Substitutions in a minibinder against ATP-dependent protease La

The target was ATP-dependent protease La from Rhodobacterales, possibly a single domain of it: MSKIRFIHSKFPDPEMAAPRIEKRLSKHLQRLQERKAKQTGETSQEIPEDDASPGQTKSQFYLHQARRRVARRAGLISERYRASLPISRLKLEDRKRLEARRDGVQLVQLKSENHADEIAARLHAEFPWLAIATEQVWHSMLSAVRSDTQGLRIRPLLLDGPPGIGKSAWARRLASLMGVPNLFLDATVESASFGLVGSQRGWSNSAPGRLINLVLEHGVGNPLVIIDEVEKAGKPTSQGGHTFNLLNALLPLFELQSARRWSCPYFQVECDMSWIGWILTSNDWRQLPDPILSRCPPIRLQPISAKDLCGFAMREASERGLSDETAEVICDTIAWALTKEHRLDLRAIIRMLERGERLEQRSARN

The starting design was an 81-residue minibinder: MKELLEIIREIPKRRLFKIAKKNNFSKDKIDDVEDDFDDFFEKLLKRYGGKNPDPIETIKRQMELYVELLEDFFEDDSDDD

Predicted structure:
């Protein structure tokens, strides 16, 4: 793993606290007064006795007034400095979360080309019908290893194909095999954009988004973010007339230059989101706008073949300890269903397996 | 043996027809369902009929599972659209 700077905004310098500024200003003033006294041979000015407070000497009066002016100026300098730093205006809990990552975050790296080959081989063994997607990610992993980059970086991927062919499961499995955290977002949820990027600080019930929380929580700068059914993203209009669109929130995150200094609306800091791996799924790429499609050309996926459905059923039956006879009937039913032009997906196969389990358990007598 | 095979065929067949009627299958669809069921039964006889141990119990369990699996598809094929 290598480490990169994540938060680009400046953290408060302890030397800019008001007491520290006051101390430095007092030293400077003292040096100027000593220089002036040396040039003229004069000592401190005296005050009229009528202006002195009870119990003060004349020198103490002028020294007290000078200290008050220095304290006021130090306070103003400190206040202006803190006003210039978005991090300084955060709640203590929020500042602590950012402070934990002031020295950066880790990037996951692959050990070798063999490691990339092994990941691709495992994905292909489990999802042979997604070979086109697996091949593209395999080439991205090889390119990262060969270029000796600071960490694993993949281009945004758009998996387009029928529902229930395991697009999201493939993406989660990829994250697991790469050893990166993952975040799953259902684009059909009304608040998906606010959920991902967060709400602006100062709004009622404002909160940081799941994206920055993922990085802050894990300390890993290159997680995988999976956005399911992205073509169905809602376009709600708030009561205040604001229109929030998940797809518009994604555009700057897909561009290297803008993602490198991405601005979080809640923390009001800039972060390096350029290492995030993006995997989008859709059932119909034609419903997506051109700006998304130009950044994420669709990987067009086919329905699962009967052969691959049976392969999946047999592997799952074996893992569940089901008999060969049960697996054979499930495969017979798959063949039958396809001759009747039923649309089969992985959920249907899993349901068949569950029914097979129940039947075998009823055969086991007490 | 022939009588026992007919019984293990007939019980799940009646169950399958009840499911088809519940889902408002037409007479033509019911005829297709019967043909598919009989073809599957013949397939099981070929697959298990010459093997030890007891092929009757194996065939019986496979017929039960087949009917349960087909039920989900009959709900999708309902003429009640």
């Amino acid at each position: 793993m290598s480490k990169i700077r994540f938060i680009h905004s400046k953290f408060p310098d302890p030397e800019m606290a008001a007491p520290r500024i006051e101390k430095r200003l007092s030293k400077h003033l003292q040096r100027l007064q000593e220089r002036k006294a040396k040039q003229t041979g004069e000592t401190s000015q005296e005050i009229p006795e009528d202006d002195a407070s009870p119990g003060q000497t004349k020198s103490q009066f002028y020294l007290h007034q000078a200290r008050r002016r220095v304290a006021r100026r130090a306070g103003l300098i400190s206040e202006r400095y803190r006003a210039s730093l978005p991090i300084s205006r955060l709640k203590l809990e929020d500042r602590k979360r950012l402070e934990a990552r002031r020295d950066g975050v880790q990037l996951v790296q692959l050990k070798s080309e063999n490691h990339a080959d092994e990941i691709a081989a495992r994905l292909h063994a489990e999802f042979p019908w997604l070979a086109i997607a697996t091949e593209q990610v395999w080439h991205s992993m090889l390119s990262a290893v060969r270029s000796d980059t600071q960490g694993l970086r993949i281009r945004p991927l758009l998996l387009d194909g029928p529902p229930g062919i395991g697009k999201s499961a493939w993406a989660r499995r990829l994250a697991s095999l790469m050893g990166v955290p993952n975040l799953f977002l259902d684009a059909t949820v009304e608040s998906a954009s606010f959920g991902l990027v967060g709400s602006q600080r100062g709004w009622s019930n404002s909160a940081p988004g799941r994206l920055i929380n993922l990085v802050l929580e894990h300390g890993v700068g290159n997680p995988l973010v999976i956005i399911d059914e992205v073509e169905k993203a809602g376009k709600p209009t708030s009561q205040g007339g604001h229109t929030f669109n998940l797809l518009n929130a994604l555009l700057p995150l897909f561009e290297l230059q803008s993602a490198r200094r991405w601005s979080c609306p809640y923390f009001q800091v800039e972060c390096d989101m350029s290492w995030i791996g993006w995997i989008l799924t859709s059932n119909d790429w034609r419903q997506l706008p051109d700006p998304i499609l130009s950044r994420c050309p669709p990987i067009r996926l086919q329905p699962i073949s009967a052969k691959d459905l049976c392969g999946f059923a047999m592997r799952e039956a074996s893992e569940r300890g089901l008999s060969d006879e049960t697996a054979e009937v499930i495969c017979d039913t798959i063949a039958w269903a396809l001759t009747k032009e039923h649309r089969l997906d992985l959920r249907a196969i899993i349901r068949m397996l569950e029914r097979g389990e129940r039947l075998e358990q009823r055969s086991a007598r007490n | 043996m022939k009588e026992l095979l007919e019984i293990i065929r007939e019980i799940p067949k009646r169950r399958l027809f009840k499911i088809a009627k519940k889902n408002n299958f037409s007479k033509d669809k019911i005829d297709d369902v019967e043909d598919d069921f009989d073809d599957f039964f013949e397939k099981l006889l070929k697959r298990y009929g010459g093997k030890n141990p007891d092929p009757i119990e194996t065939i019986k369990r496979q017929m039960e599972l087949y009917v349960e699996l087909l039920e989900d598809f009959f709900e999708d094929d309902s003429d009640d659209d």

Nothing was measured in a laboratory, so every structure and outcome below is a computed prediction.

Trial 1 made the substitution R47V in helix 2 of the binder, where R47 formed a salt bridge with target D332. The bottom line on R47V was poorer predicted binding than the starting design, which remained the current lead. V47 had no stable contact with the target, and binder F74 also lost its contact with target W336. A short, uncharged valine probably could not replace an arginine reaching toward an acidic surface.

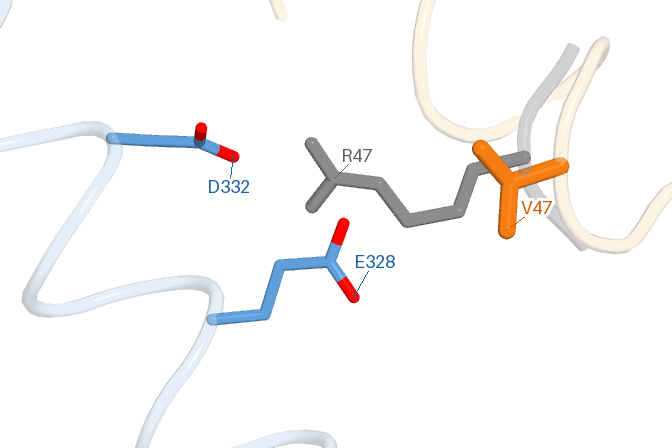
R47V is shown with target E328 and D332, with the old side chain in gray, the new one in orange and target residues in blue. Only one of the repeated predictions is pictured each time, with dashes for its possible hydrogen bonds; the text goes by what most predictions agree on, which may be fewer bonds.

Trial 2 combined D36P, R61L, L70V and F74L. In helix 2, binder D36 lay against target W336, hydrogen-bonded to it and formed a salt bridge with target K340. In helix 3, R61 grazed target L359 and S363, while L70 and F74 rested on W336. The prediction suggested that this set rendered the binder far less potent at binding than the current lead, and it was dropped. The variant could not be placed reliably on the target. Proline may have distorted helix 2, and three partners of W336 changed at once, but no single substitution could be blamed.

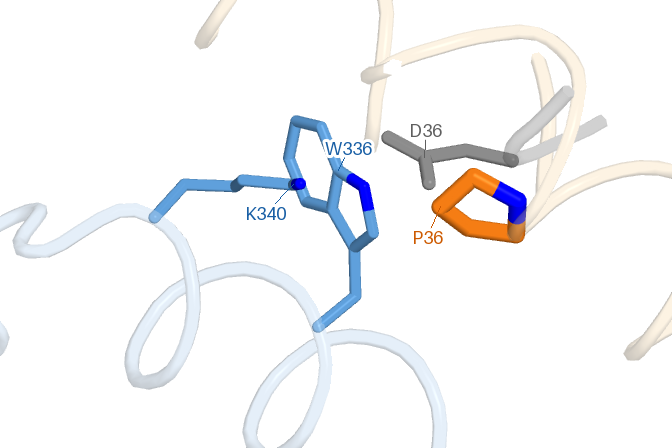
D36P is shown with target W336 and K340.

Trial 3 combined D36E, F40D, E64Q and Y66L. Binder D36 engaged target W336 and K340, F40 lay against target V329 and D332, E64 touched target L359, and Y66 brushed target V329, T333 and W336. The effect on predicted binding was strongly negative, and the current lead stood. No dependable binding arrangement emerged. F40D was a plausible contributor, since it exchanged an aromatic ring for a negative charge beside target D332, but it was not tested alone.

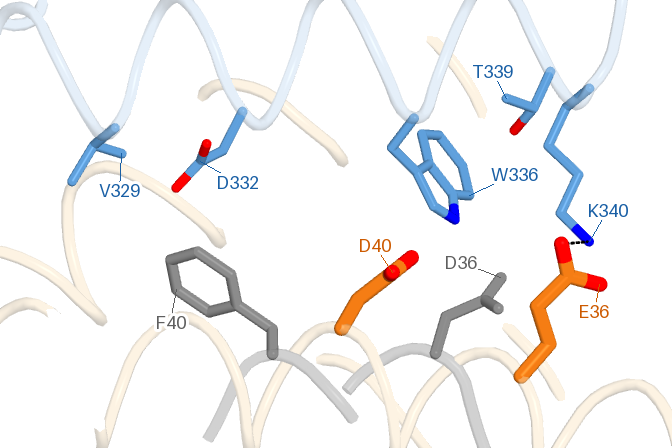
D36E and F40D are shown with target V329, D332, W336, T339 and K340.

Trial 4 paired V33L with E68Q. Binder V33, in helix 2, had no lasting target contact, whereas E68, in helix 3, formed a salt bridge with target R362. With both applied, modelled binding was roughly maintained, and the pair was not kept. L33 stayed out of the interface, and Q68 only skimmed target R355 and L359. Binder E64 now paired with R362, which may have made up for the lost bridge.

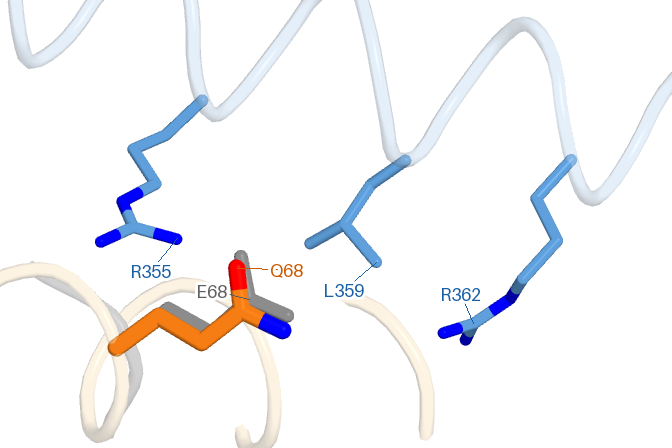
E68Q is shown with target R355, L359 and R362.

Trial 5 tested T58I in helix 3, where the threonine lightly touched target E325. Basically, T58I moved predicted binding almost nowhere, and the current lead was unchanged. I58 made a similarly faint contact, suggesting that this peripheral position mattered little by itself. The bridge from binder E64 to target R362 appeared here too, without an evident benefit.

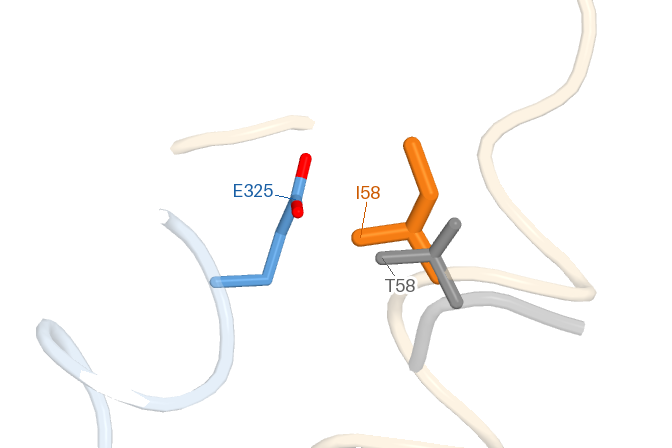
T58I is shown with target E325.

Trial 6 made L69K in helix 3, where the leucine nestled among target V329, I330, T333, M352 and R355. The predicted consequence was greatly weakened binding, and the substitution was discarded. The binder no longer had a well-defined position on the target. Lysine would probably have buried a charge in a largely nonpolar pocket, close to the like charge of R355.

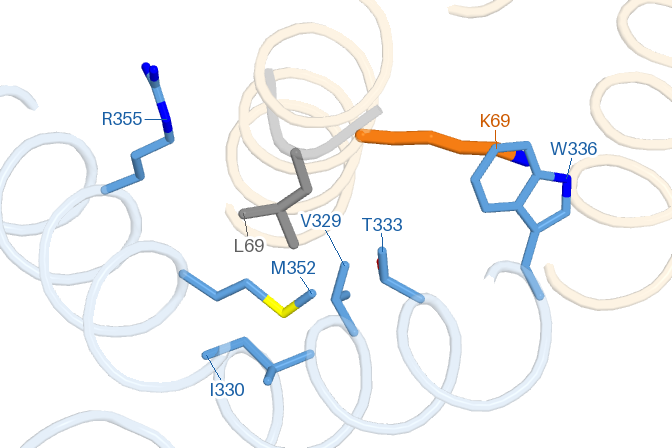
L69K is laid onto the earlier design's pose, with target V329, I330, T333, W336, M352 and R355.

Trial 7 combined I11T, T58I, E68Q and F73I. Binder I11, in helix 1, made no persistent target contact, T58 grazed target E325, and E68 paired with target R362. F73, in helix 3, lay against target W336, A337, H342, L344 and M352. The bottom line was improved predicted binding, and all four substitutions passed into the current lead. T11 remained outside the interface, I58 settled against E325, Q68 brushed target R355, and I73 contacted W336, H342 and M352. Elsewhere, binder F74 gained contact with H342, and binder E64 and D76 formed salt bridges with target R362 and R351, respectively. The smaller isoleucine at 73 may have let this end of the helix sit more favorably. T58I and E68Q had appeared in neutral trials, but credit still belonged only to the combination.

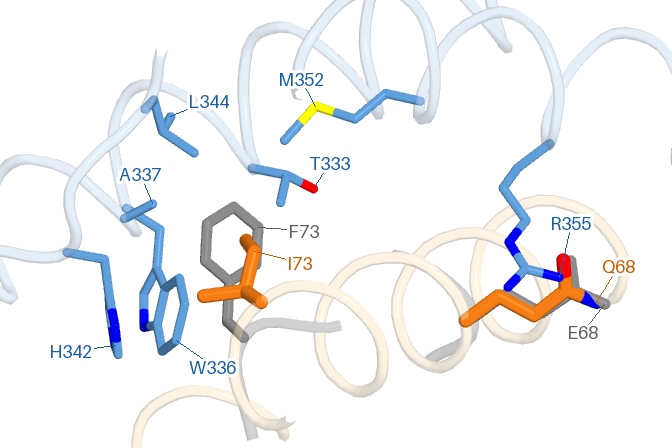
F73I and E68Q are shown with target T333, W336, A337, H342, L344, M352 and R355.

Trial 8 made F40E in helix 2, where the phenylalanine ring covered target V329 and D332. By the prediction, F40E rendered the binder much less potent at binding than the current lead, and it was set aside. The modelled complex was too uncertain to yield contacts. Loss of the ring's packing, together with repulsion between glutamate and D332, was the likely reason, consistent with the suspicion about F40D.

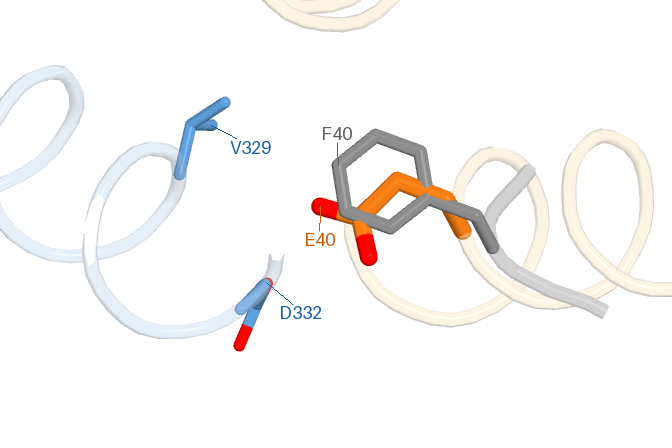
F40E is shown with target V329 and D332.

Trial 9 tested Y66F in helix 3, where the tyrosine made glancing contacts with target V329, T333 and W336. The effect on computed binding was about neutral, so Y66 stayed. F66 still grazed V329 and T333, suggesting that the tyrosine hydroxyl contributed little here.

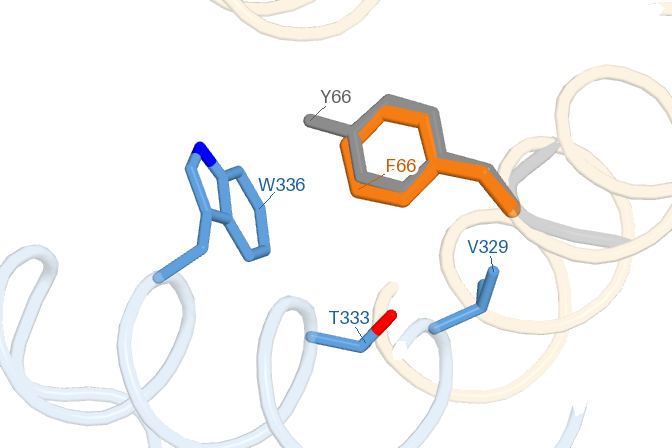
Y66F is shown with target V329, T333 and W336.

Trial 10 made L69R. In the current lead, this leucine sat among target I330, T333, M352 and R355. With L69R applied, binding was predicted to be sharply reduced, and leucine was retained. No trustworthy placement of the variant was found. As with lysine, a long, positively charged side chain seemed ill suited to this pocket.

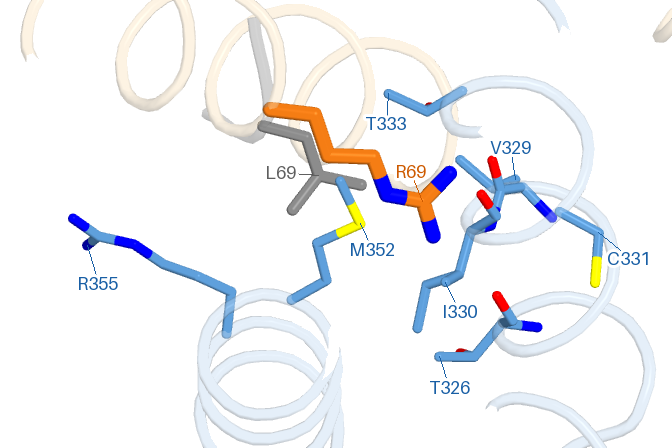
L69R is laid onto the earlier design's pose, with target residues including V329, I330, T333, M352 and R355.

Trial 11 combined D36E, F40G, L65M and F74W. In helix 2, binder D36 engaged target W336 and K340, and F40 met target V329 and D332. In helix 3, L65 fitted against target T326, V329, R355 and G356, and F74 against target W336 and H342. Basically, the set pushed predicted binding far downward, and none of it was kept. How the variant would sit on the target was unresolved. Glycine removed the ring at 40 and may have loosened the helix, although the other substitutions could also have disturbed the fit.

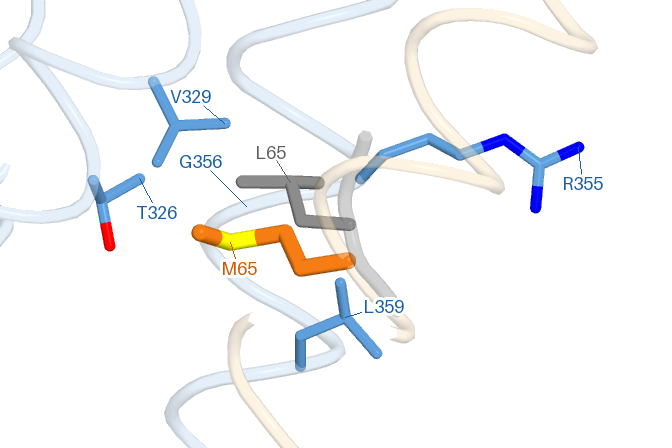
L65M is shown with target T326, V329, R355, G356 and L359.

Trial 12 paired F40Y with D80A. Binder F40 rested on target V329 and D332, while D80, near the end of helix 3, had no regular target partner. The predicted consequence was strengthened binding, and this variant became the current lead. Y40 kept the contact with D332 and added a hydrogen bond to it, while binder R47 gained a salt bridge with target E328. A80 remained out of contact. Tyrosine plausibly helped by keeping the ring while offering the carboxylate a hydrogen-bond donor, though its effect was not separated from that of D80A.

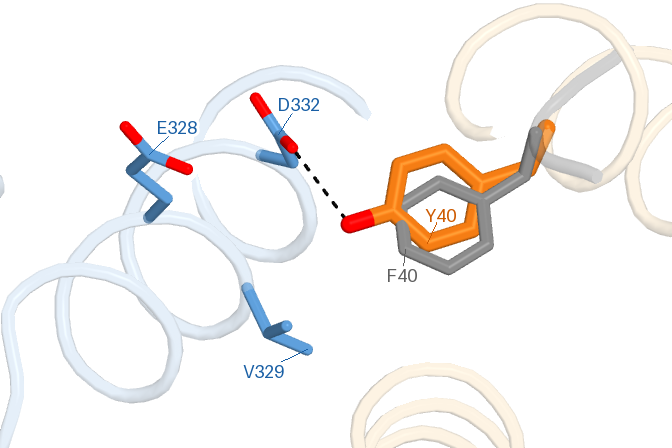
F40Y is shown with target E328, V329 and D332.

Trial 13 made L45V in helix 2, at a leucine with no consistent target contact. The bottom line on L45V was improved predicted binding, and it joined the current lead. V45 did not engage the target either. Binder I58 lost its packing against target E325, and binder Q62 lost a hydrogen bond to that residue's backbone. The contacts did not explain the gain.

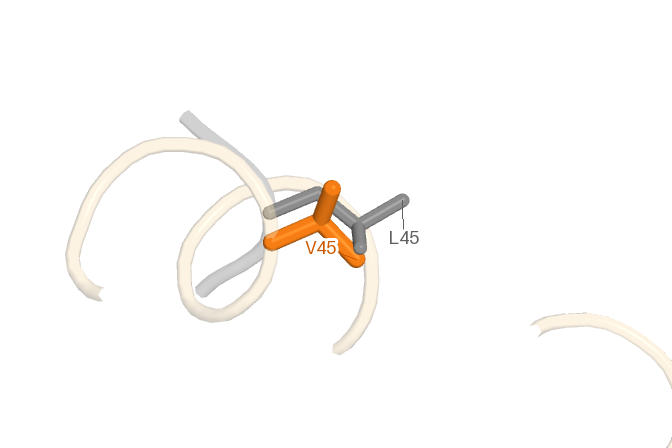
L45V is shown with no target residue close enough to be drawn.

The best design overall came from trial 13. It carried I11T, F40Y, L45V, T58I, E68Q, F73I and D80A, had a confidently modelled interface, and was predicted to bind far better than the start.

Its sequence was: MKELLEIIRETPKRRLFKIAKKNNFSKDKIDDVEDDFDDYFEKLVKRYGGKNPDPIEIIKRQMELYVQLLEDIFEDDSDAD

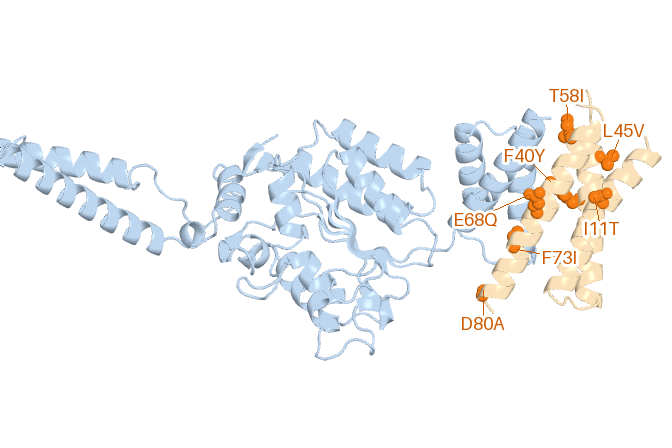
The whole final complex is shown with the target in pale blue, the binder in pale orange and the side chains that differ from the start as orange spheres.

Against this target, the predictions favored a nonpolar core on binder helix 3. L69 filled the pocket of target I330, T333, M352 and R355, with binder L65 alongside on target T326 and V329. Binder L70 and F74 covered target W336, and I73 met target H342, L344 and M352. On helix 2, they favored an aromatic ring at position 40, with tyrosine able to hydrogen-bond to target D332, and arginine over valine at 47.

Complementary charges surrounded this core, although most were not tested individually. Binder K43 and R47 faced the target's acidic patch at E328 and D332. Acidic binder residues met the target's basic ones: D32 and D36 with K340, E64 with R362, D72 with R355, and D76 with R351. The predictions argued against a positive charge at binder position 69 and an acidic residue at 40. Less certainly, because these changes came in groups, they also argued against glycine at 40 and against replacing several partners of target W336 at once.